The target is the lasso peptide biosynthesis B2 protein from Lachnoclostridium.

Target sequence: MKVFKRLQYFLKYNHHKCLTIQALYYCGVYRLCILLIPMKKLERFFGKAGLETDFKEDIMQSSYVRNVAQVVNRVSSKTPWESKCLVRALTIRRILSRHKIPTTLYLGVMKQEEELRAHAWIRCGSFYLSGGDGEGYAKVATYGTQYEM

Starting minibinder sequence: HDERERRRREVEEAVGGYTFEELREFAFAQLAGEIGEPRRRRRARLRALLAFFGFVAVARRYGRSNPEAVAAAFRNFVSVVIVNAIEEERYRRQ

Folding the sequences together gives this model.
Amino acid sequence: MKVFKRLQYFLKYNHHKCLTIQALYYCGVYRLCILLIPMKKLERFFGKAGLETDFKEDIMQSSYVRNVAQVVNRVSSKTPWESKCLVRALTIRRILSRHKIPTTLYLGVMKQEEELRAHAWIRCGSFYLSGGDGEGYAKVATYGTQYEM
Amino acid sequence: HDERERRRREVEEAVGGYTFEELREFAFAQLAGEIGEPRRRRRARLRALLAFFGFVAVARRYGRSNPEAVAAAFRNFVSVVIVNAIEEERYRRQ
């Protein structure tokens, strides 16, 4: 009885719950895409290659952007398919793209103890949303989103 | 062009011993999970994803008309997750 009332309210008041559901769904979608689609074909959905969004852009929805990052980072750490840095970045990019909020996704490589390591991270304006700020990584790809005003 | 070429050289200098194309291909392969991940883990992840999307499909089609089918699909997804976790724990202890 209480469970069904909770579910009913969850479906009616879906702003916060929609975000958690979106994060889970897109983490699954992007993990599956990465497993099944060659990265060269998938790359075109990361954003516009070579575009780097303005670092000093005033983000009018900064509270929402930080909330999206917090939710996605939390949800992705608990998925059974290991939603790692690229899945997390793509999920954040997708959710923010629905609100026309520009982001920049980075791919980088570093050499640590003679081993190569790759990493993906994402920022919005001056806020690094997931994967840190890329310190130590040499950027091998950049993908930005942009929207008409 | 020249800006792109300069950035490529900077990357090659920062991560000596590799060309830009080698580093980019490595990043794609590692981020796709093709490097350093055992086949058992890739298979377990795929099983969990298929069970999850199977649940989503059942929930979409039968969510109002057959809630017991939705619950069964969810239990199947949870059981796949639990089995994967048990198998991964056994491998960690070896």

All structures and binding outcomes described here are computational predictions, and none comes from an assay.

Introducing p.Phe28Ile + p.Phe53Tyr into the starting binder, the first baseline, decreases its predicted affinity. In binder helix 2, Ile28 keeps target Met39 and Glu43 but no longer reaches Leu107. In helix 3, Tyr53 hydrogen-bonds to the backbone of target Tyr25 and Val29 but gives up Leu32. Binder Glu25 also loses its salt bridge to target Lys40. The new hydrogen bonds apparently do not repay these losses.

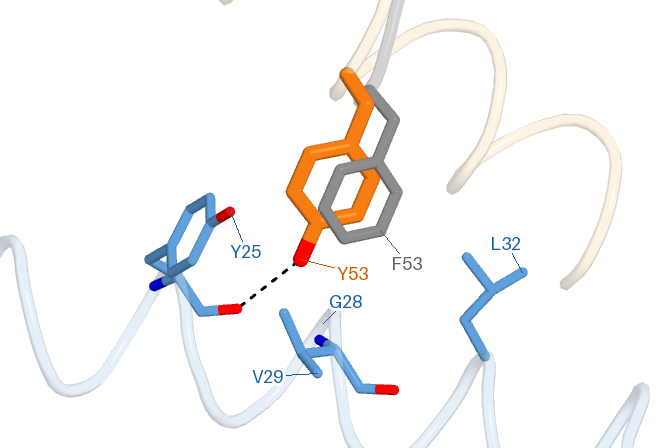
The p.Phe53Tyr site, with the old side chain gray, the new one orange, and target Tyr25, Gly28, Val29 and Leu32 blue. Only one of the repeated predictions is pictured each time, with dashes for its possible hydrogen bonds; the description keeps to bonds found in a majority of the models.

Think of p.Val15Gly + p.Phe26Leu as a large downgrade to predicted binding. The Phe26 ring in binder helix 2 lies across target strand residues Val109, Leu116, Arg117 and Ala118, of which leucine retains only Leu116. In the preceding loop, glycine removes the side chain that rested on target Lys111. Both mutations shrink the contact surface, so either may be responsible.

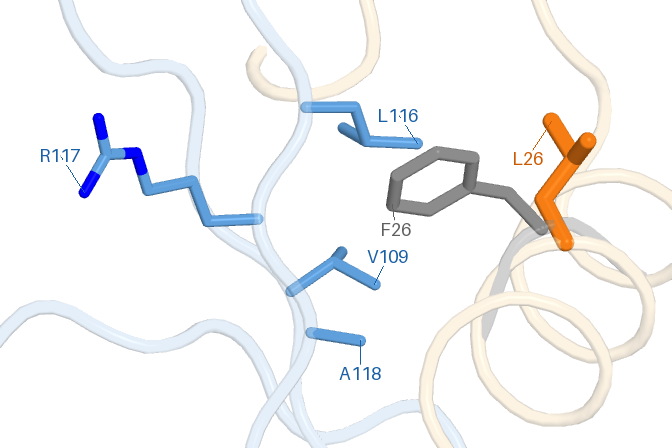
The p.Phe26Leu site beside target Val109, Leu116, Arg117 and Ala118.

If the binder is edited by p.Ala27Ile + p.Arg41Asn, it is expected to bind less strongly. Ile27 in helix 2 fills out a marginal contact, meeting target Leu107, Gly108, Val109, Ala118 and Val140, although binder Leu31 loses target Leu107. In helix 3, neutral Asn41 forfeits the salt bridge to target Glu82. The added bulk may displace a neighbour without making up for the missing charge pair.

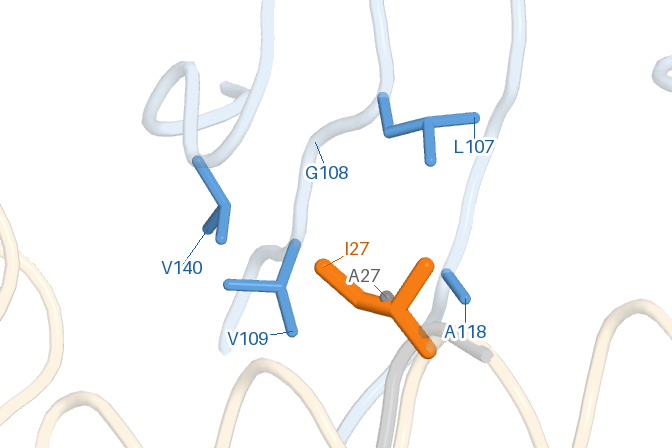
The p.Ala27Ile site among target Leu107, Gly108, Val109, Ala118 and Val140.

Bearing p.Tyr18Leu + p.Leu49Phe, the binder is predicted to bind far less strongly. Leu49 in helix 3 nests against target Gly28, Arg31, Leu32 and Trp81, whereas phenylalanine ends up on target Leu36, suggesting that a rigid ring fits the original site poorly. Binder loop residue 18, once shortened to leucine, only grazes target Leu116, and binder Phe26 loses target Val109 and Ala118.

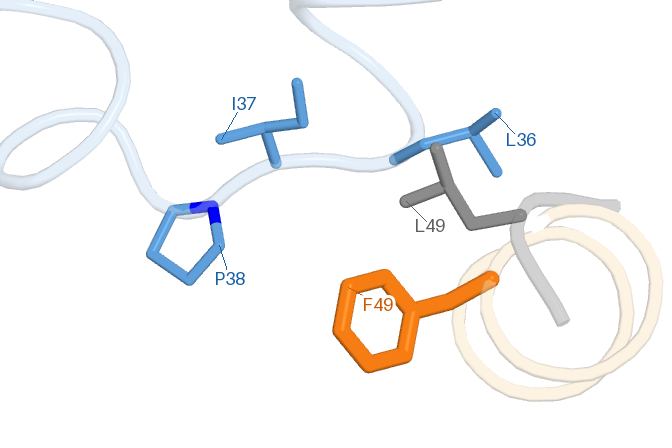
The p.Leu49Phe site near target Leu36, Ile37 and Pro38, with the old binder laid onto the new pose.

All told, the p.Leu23Ala + p.Leu49His mutant binds more weakly in the prediction. Alanine in helix 2 surrenders leucine's close fit against target Val109 and Leu116. His49 keeps target Arg31 and Trp81 but leaves Gly28 and Leu32, a nonpolar stretch of helix that probably suits an aliphatic side chain better than a polar ring.

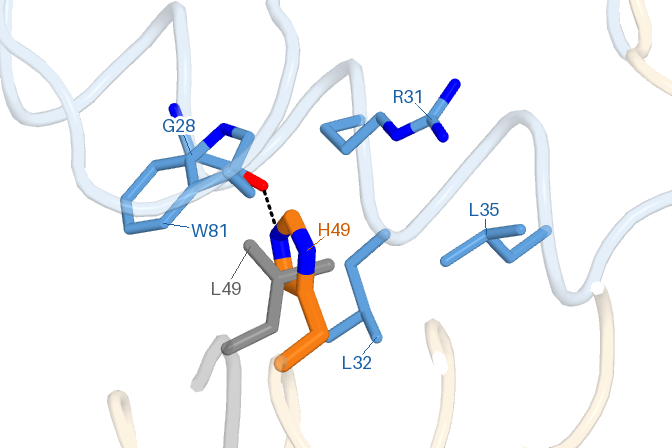
The p.Leu49His site with target Gly28, Arg31, Leu32, Leu35 and Trp81.

Introducing p.Ala32Tyr + p.Phe53Leu greatly decreases the computed affinity. Binder Ala32 in helix 2 meets only target Met39, while tyrosine adds Ile34, Pro38, Leu42 and a hydrogen bond to the Ile37 backbone. However, binder Phe53 covered target Tyr25, Gly28, Val29 and Leu32, and leucine merely brushes the last of these. A helical glycine leaves room for a flat ring, so uncovering target Gly28 may be costly, though the bulky tyrosine could also contribute.

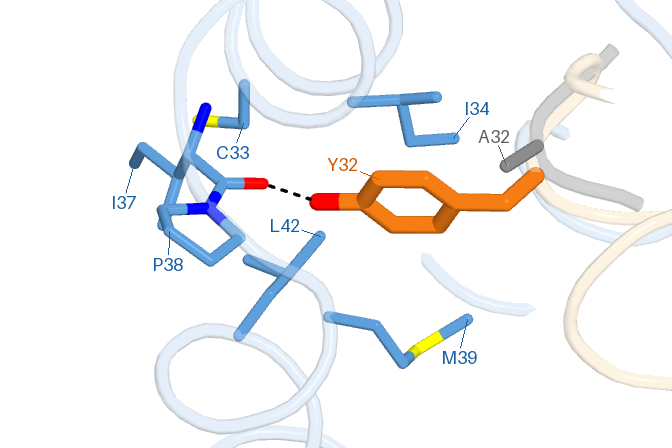
The p.Ala32Tyr site with target Ile34, Ile37, Pro38, Met39 and Leu42.

Think of p.Arg45Tyr + p.Leu49Phe as a downgrade to modelled binding. In helix 3, Tyr45 still lies against target Arg31 and Trp81 and removes a positive charge from beside Arg31, but it sacrifices the salt bridge to target Glu82 and the hydrogen bond to the Trp81 backbone. Phe49 stays in leucine's site this time, yet both it and binder Phe52 lose target Trp81. A looser hold on this target loop is a plausible cause.

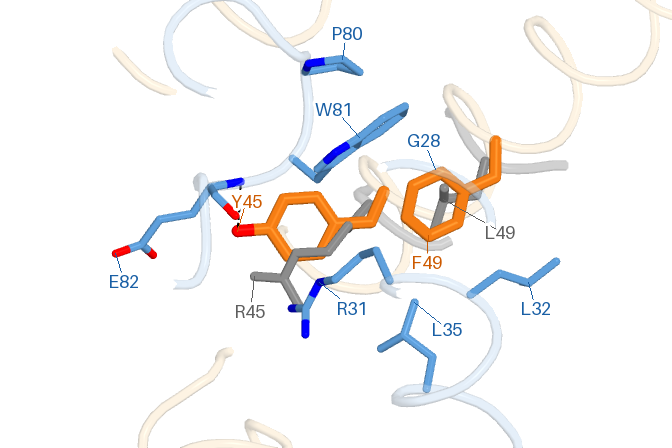
The p.Arg45Tyr + p.Leu49Phe sites with target Gly28, Arg31, Leu32, Trp81 and Glu82.

If the binder is edited by p.Gly16Ala + p.Glu37Asp, it is predicted to bind much less strongly. Both positions lie in loops. Ala16 preserves the backbone hydrogen bond to target Lys111, and Asp37 withdraws from the like-charged target Glu82, so local contacts do not explain the drop. The whole binder shifts, however, and its Arg45 loses both the packing against target Trp81 and the salt bridge to Glu82.

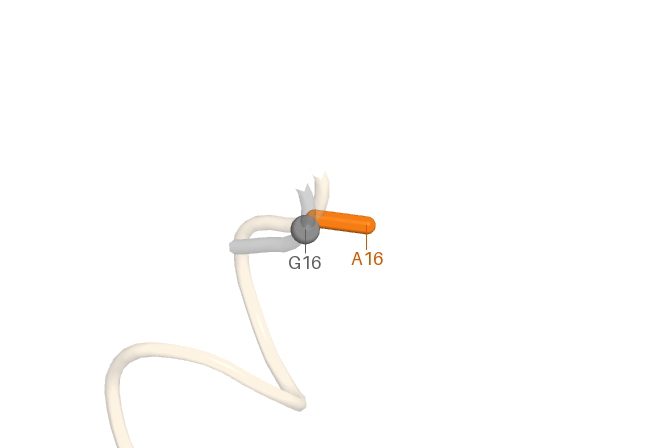
The p.Gly16Ala site, with no target residue near enough to be drawn.

Bearing p.Ala32Gly + p.Leu49Met, the binder has weaker predicted binding. Without alanine's methyl group, position 32 only skims target Ile34 and Met39. Met49 retains target Leu32 but lets go of Gly28, Arg31 and Trp81, which suggests that branched leucine fills this site better than a flexible, unbranched chain.

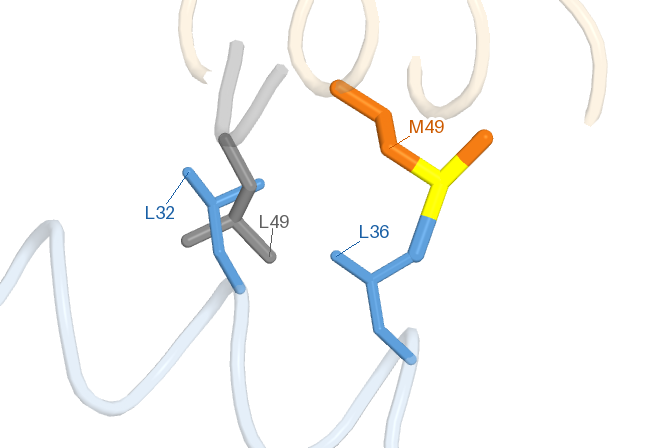
The p.Leu49Met site near target Leu32 and Leu36, with the old binder superimposed on the new pose.

All told, the p.Leu31Phe + p.Ala32Phe mutant is computed to bind more weakly. In helix 2, Phe31 keeps target Leu86, Leu107, Ala118 and His119 and adds Cys85 and Ala120, while Phe32 extends beyond target Met39 to Ile34 and Leu42. Elsewhere, binder Val15 leaves target Lys111 and binder Glu25 loses its salt bridge. The contacts give no clear explanation, though adjacent rings may be hard to accommodate.

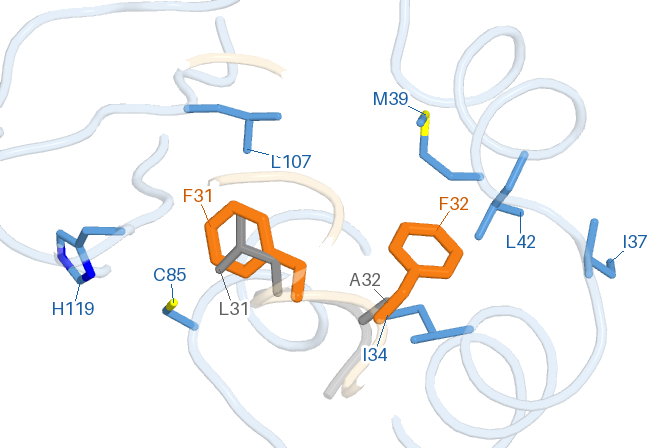
The p.Leu31Phe + p.Ala32Phe sites with target Ile34, Met39, Leu42, Cys85, Leu107 and His119.

Introducing p.Arg24Leu + p.Phe77Trp lowers the predicted affinity. Position 24 in helix 2 trades a salt bridge with target Glu43 for nonpolar contact with Val140. In helix 4, Trp77 meets the same target residues as phenylalanine, Pro80 and Trp81. Binder Arg45 also loses its pairing with target Glu82, so the lost salt bridges may outweigh the new packing.

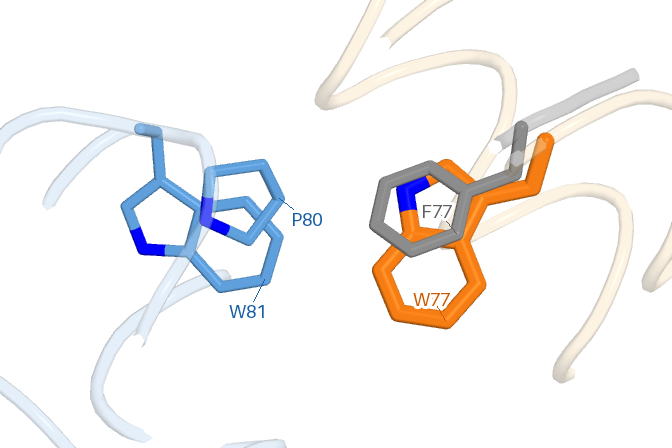
The p.Phe77Trp site beside target Pro80 and Trp81.

Think of p.Gly16Arg + p.Ala32Ser as an upgrade to predicted binding, and this mutant becomes the baseline. Arg16 makes the same backbone hydrogen bond to target Lys111 as glycine did, and Ser32 rests on target Met39 as alanine did. Binder Val15 actually loses its packing against target Lys111. These contacts do not account for the gain, and neither mutation can be credited alone.

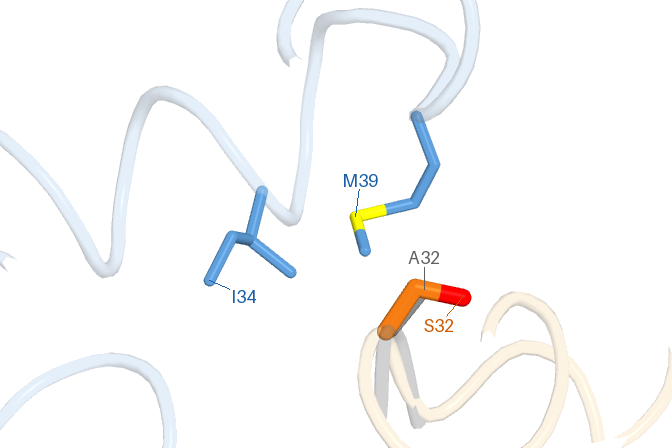
The p.Ala32Ser site beside target Ile34 and Met39.

If this new baseline is edited by p.Phe26Met + p.Arg75Tyr, it is expected to bind far less strongly. Like leucine before it, Met26 holds only target Leu116, and binder Tyr18 again loses that residue. Position 75 in helix 4 makes no lasting contact in either form. The likelier cause is therefore the missing ring, whose broad face spans the target strands as neither replacement does.

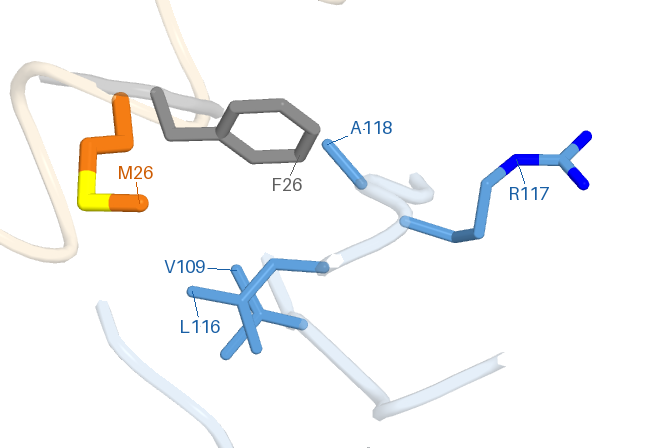
The p.Phe26Met site with target Val109, Leu116, Arg117 and Ala118.

Bearing p.Leu23Ile + p.Arg45Asp, the binder is predicted to bind more strongly, and both mutations join the baseline. Binder Arg45 paired with target Glu82 but sat close to the positive target Arg31. Aspartate turns that repulsion into a salt bridge, stays against target Trp81 and hydrogen-bonds to the Glu82 backbone, while binder Arg41 still pairs with that glutamate. Ile23 keeps target Val109 but drops Leu116. Charge reversal is an attractive explanation, although it is not tested alone.

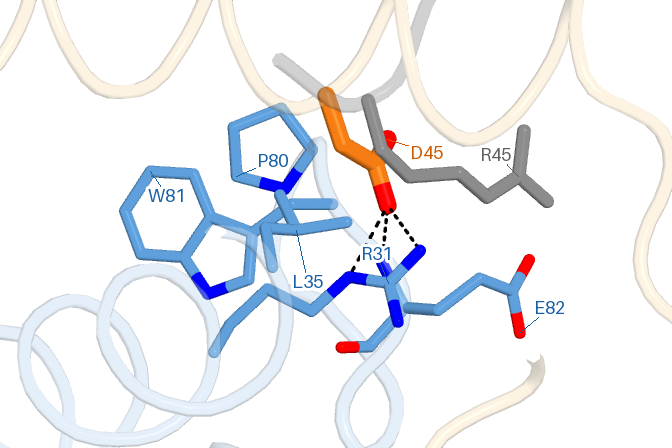
The p.Arg45Asp site with target Arg31, Leu35, Pro80, Trp81 and Glu82.

All told, the p.Arg16Gly + p.Asp45Arg mutant is modelled as binding far more weakly than this baseline. Restoring Arg45 recovers its salt bridge to target Glu82, but puts like charge back beside target Arg31, and binder Arg41 loses its own hold on Glu82. The binder's arginines may compete for one partner. Gly16 keeps the backbone hydrogen bond to target Lys111, yet its share in the decline cannot be separated.

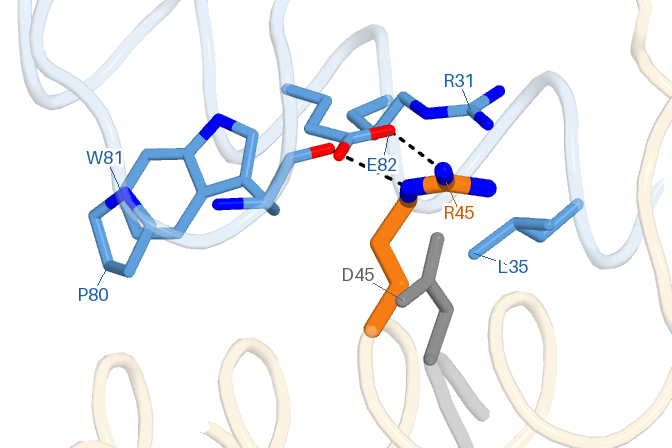
The p.Asp45Arg site with target Arg31, Leu35, Pro80, Trp81 and Glu82.

Introducing p.Ser32Gly + p.Arg60Ala leaves predicted affinity about unchanged, and the baseline stands. Gly32 has only glancing contact with target Ile34 and Met39, while Ala60 in helix 3 gives up a faint touch on target Tyr25. Both losses seem affordable, hinting that methionine was the greater liability in p.Ala32Gly + p.Leu49Met, although that mutant had a different baseline.

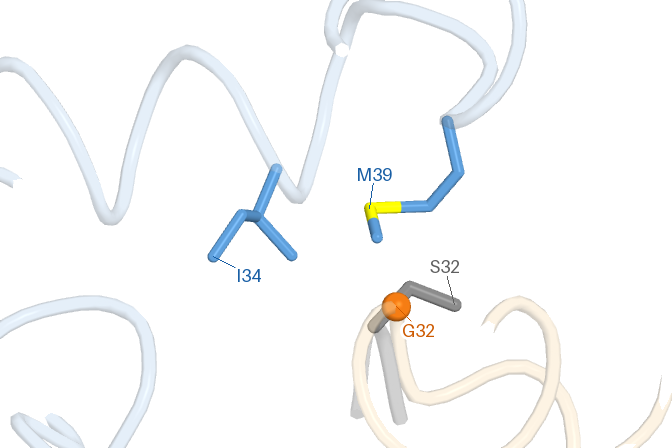
The p.Ser32Gly site beside target Ile34 and Met39.

Think of p.Phe28Glu + p.Gln30Leu as roughly neutral for computed binding, and the pair is not carried forward. Glu28 keeps target Met39 but loses Lys40 and Leu107 and brings negative charge near Glu43. Also in helix 2, Leu30 exchanges a hydrogen bond to the target Ala118 backbone for packing along Leu116, Arg117 and Ala118. Binder Arg7 gains a salt bridge to target Glu52, and binder Arg24 a hydrogen bond to target Tyr143, so gains and losses may cancel.

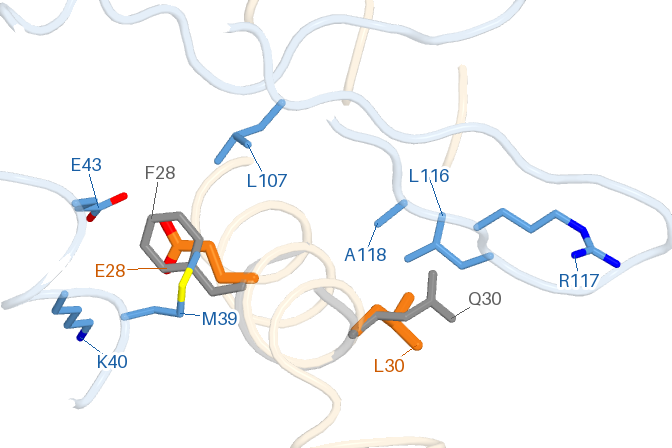
The p.Phe28Glu + p.Gln30Leu sites with target Met39, Lys40, Glu43, Leu107, Leu116, Arg117 and Ala118.

If the binder is edited by p.Tyr18Arg + p.Phe52Thr, it is predicted to bind much less strongly. Arg18 scarcely reaches target Leu116, where tyrosine lay, and nearby binder Arg16 loses its hydrogen bond to target Lys111. In helix 3, the small Thr52 keeps target Trp81 but no longer extends to Leu24 and Tyr25. Either missing ring could explain the decline.

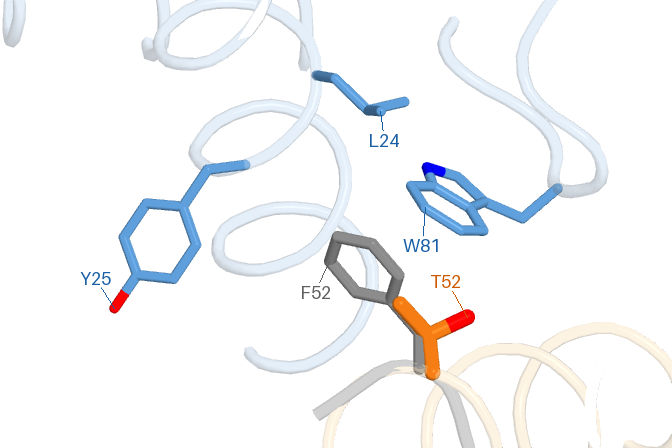
The p.Phe52Thr site with target Leu24, Tyr25 and Trp81.

The best design overall carries p.Gly16Arg + p.Leu23Ile + p.Ala32Ser + p.Arg45Asp. It is predicted to bind far better than the starting binder, and its interface is modelled with confidence.

Final sequence: HDERERRRREVEEAVRGYTFEEIREFAFAQLSGEIGEPRRRRRADLRALLAFFGFVAVARRYGRSNPEAVAAAFRNFVSVVIVNAIEEERYRRQ

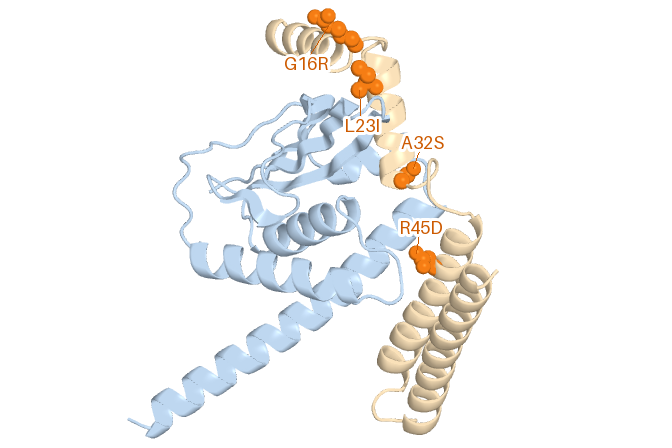
The whole final complex, with the target pale blue, the binder pale orange and the side chains that differ from the start as orange spheres.

The predictions favor a binder that covers both the target's strands and its neighbouring helical surface with well-fitted, largely nonpolar side chains. On the strands, this means aromatic rings at binder positions 18 and 26 around target Leu116, with binder Leu31 against target Leu107 and Ala118. On the helical side, it means leucine at binder position 49 and phenylalanines at 52 and 53, covering the face from target Leu24 to Leu32 along with Trp81, which binder Phe77 also meets.

For charge, the predictions favor aspartate at binder position 45 opposite target Arg31, with binder Arg41 and Arg24 answering target Glu82 and Glu43, respectively. They also favor a small side chain at binder position 32 together with Arg16, for reasons the contacts leave open, while binder positions 28 and 30 tolerate at least one joint change. Mutants fare worse when they remove the rings at binder positions 18, 26, 52 or 53, replace Leu49, put a ring at 32 or give up those salt bridges, even when new contacts appear. Because the mutations come in pairs, each preference at a single position remains an inference.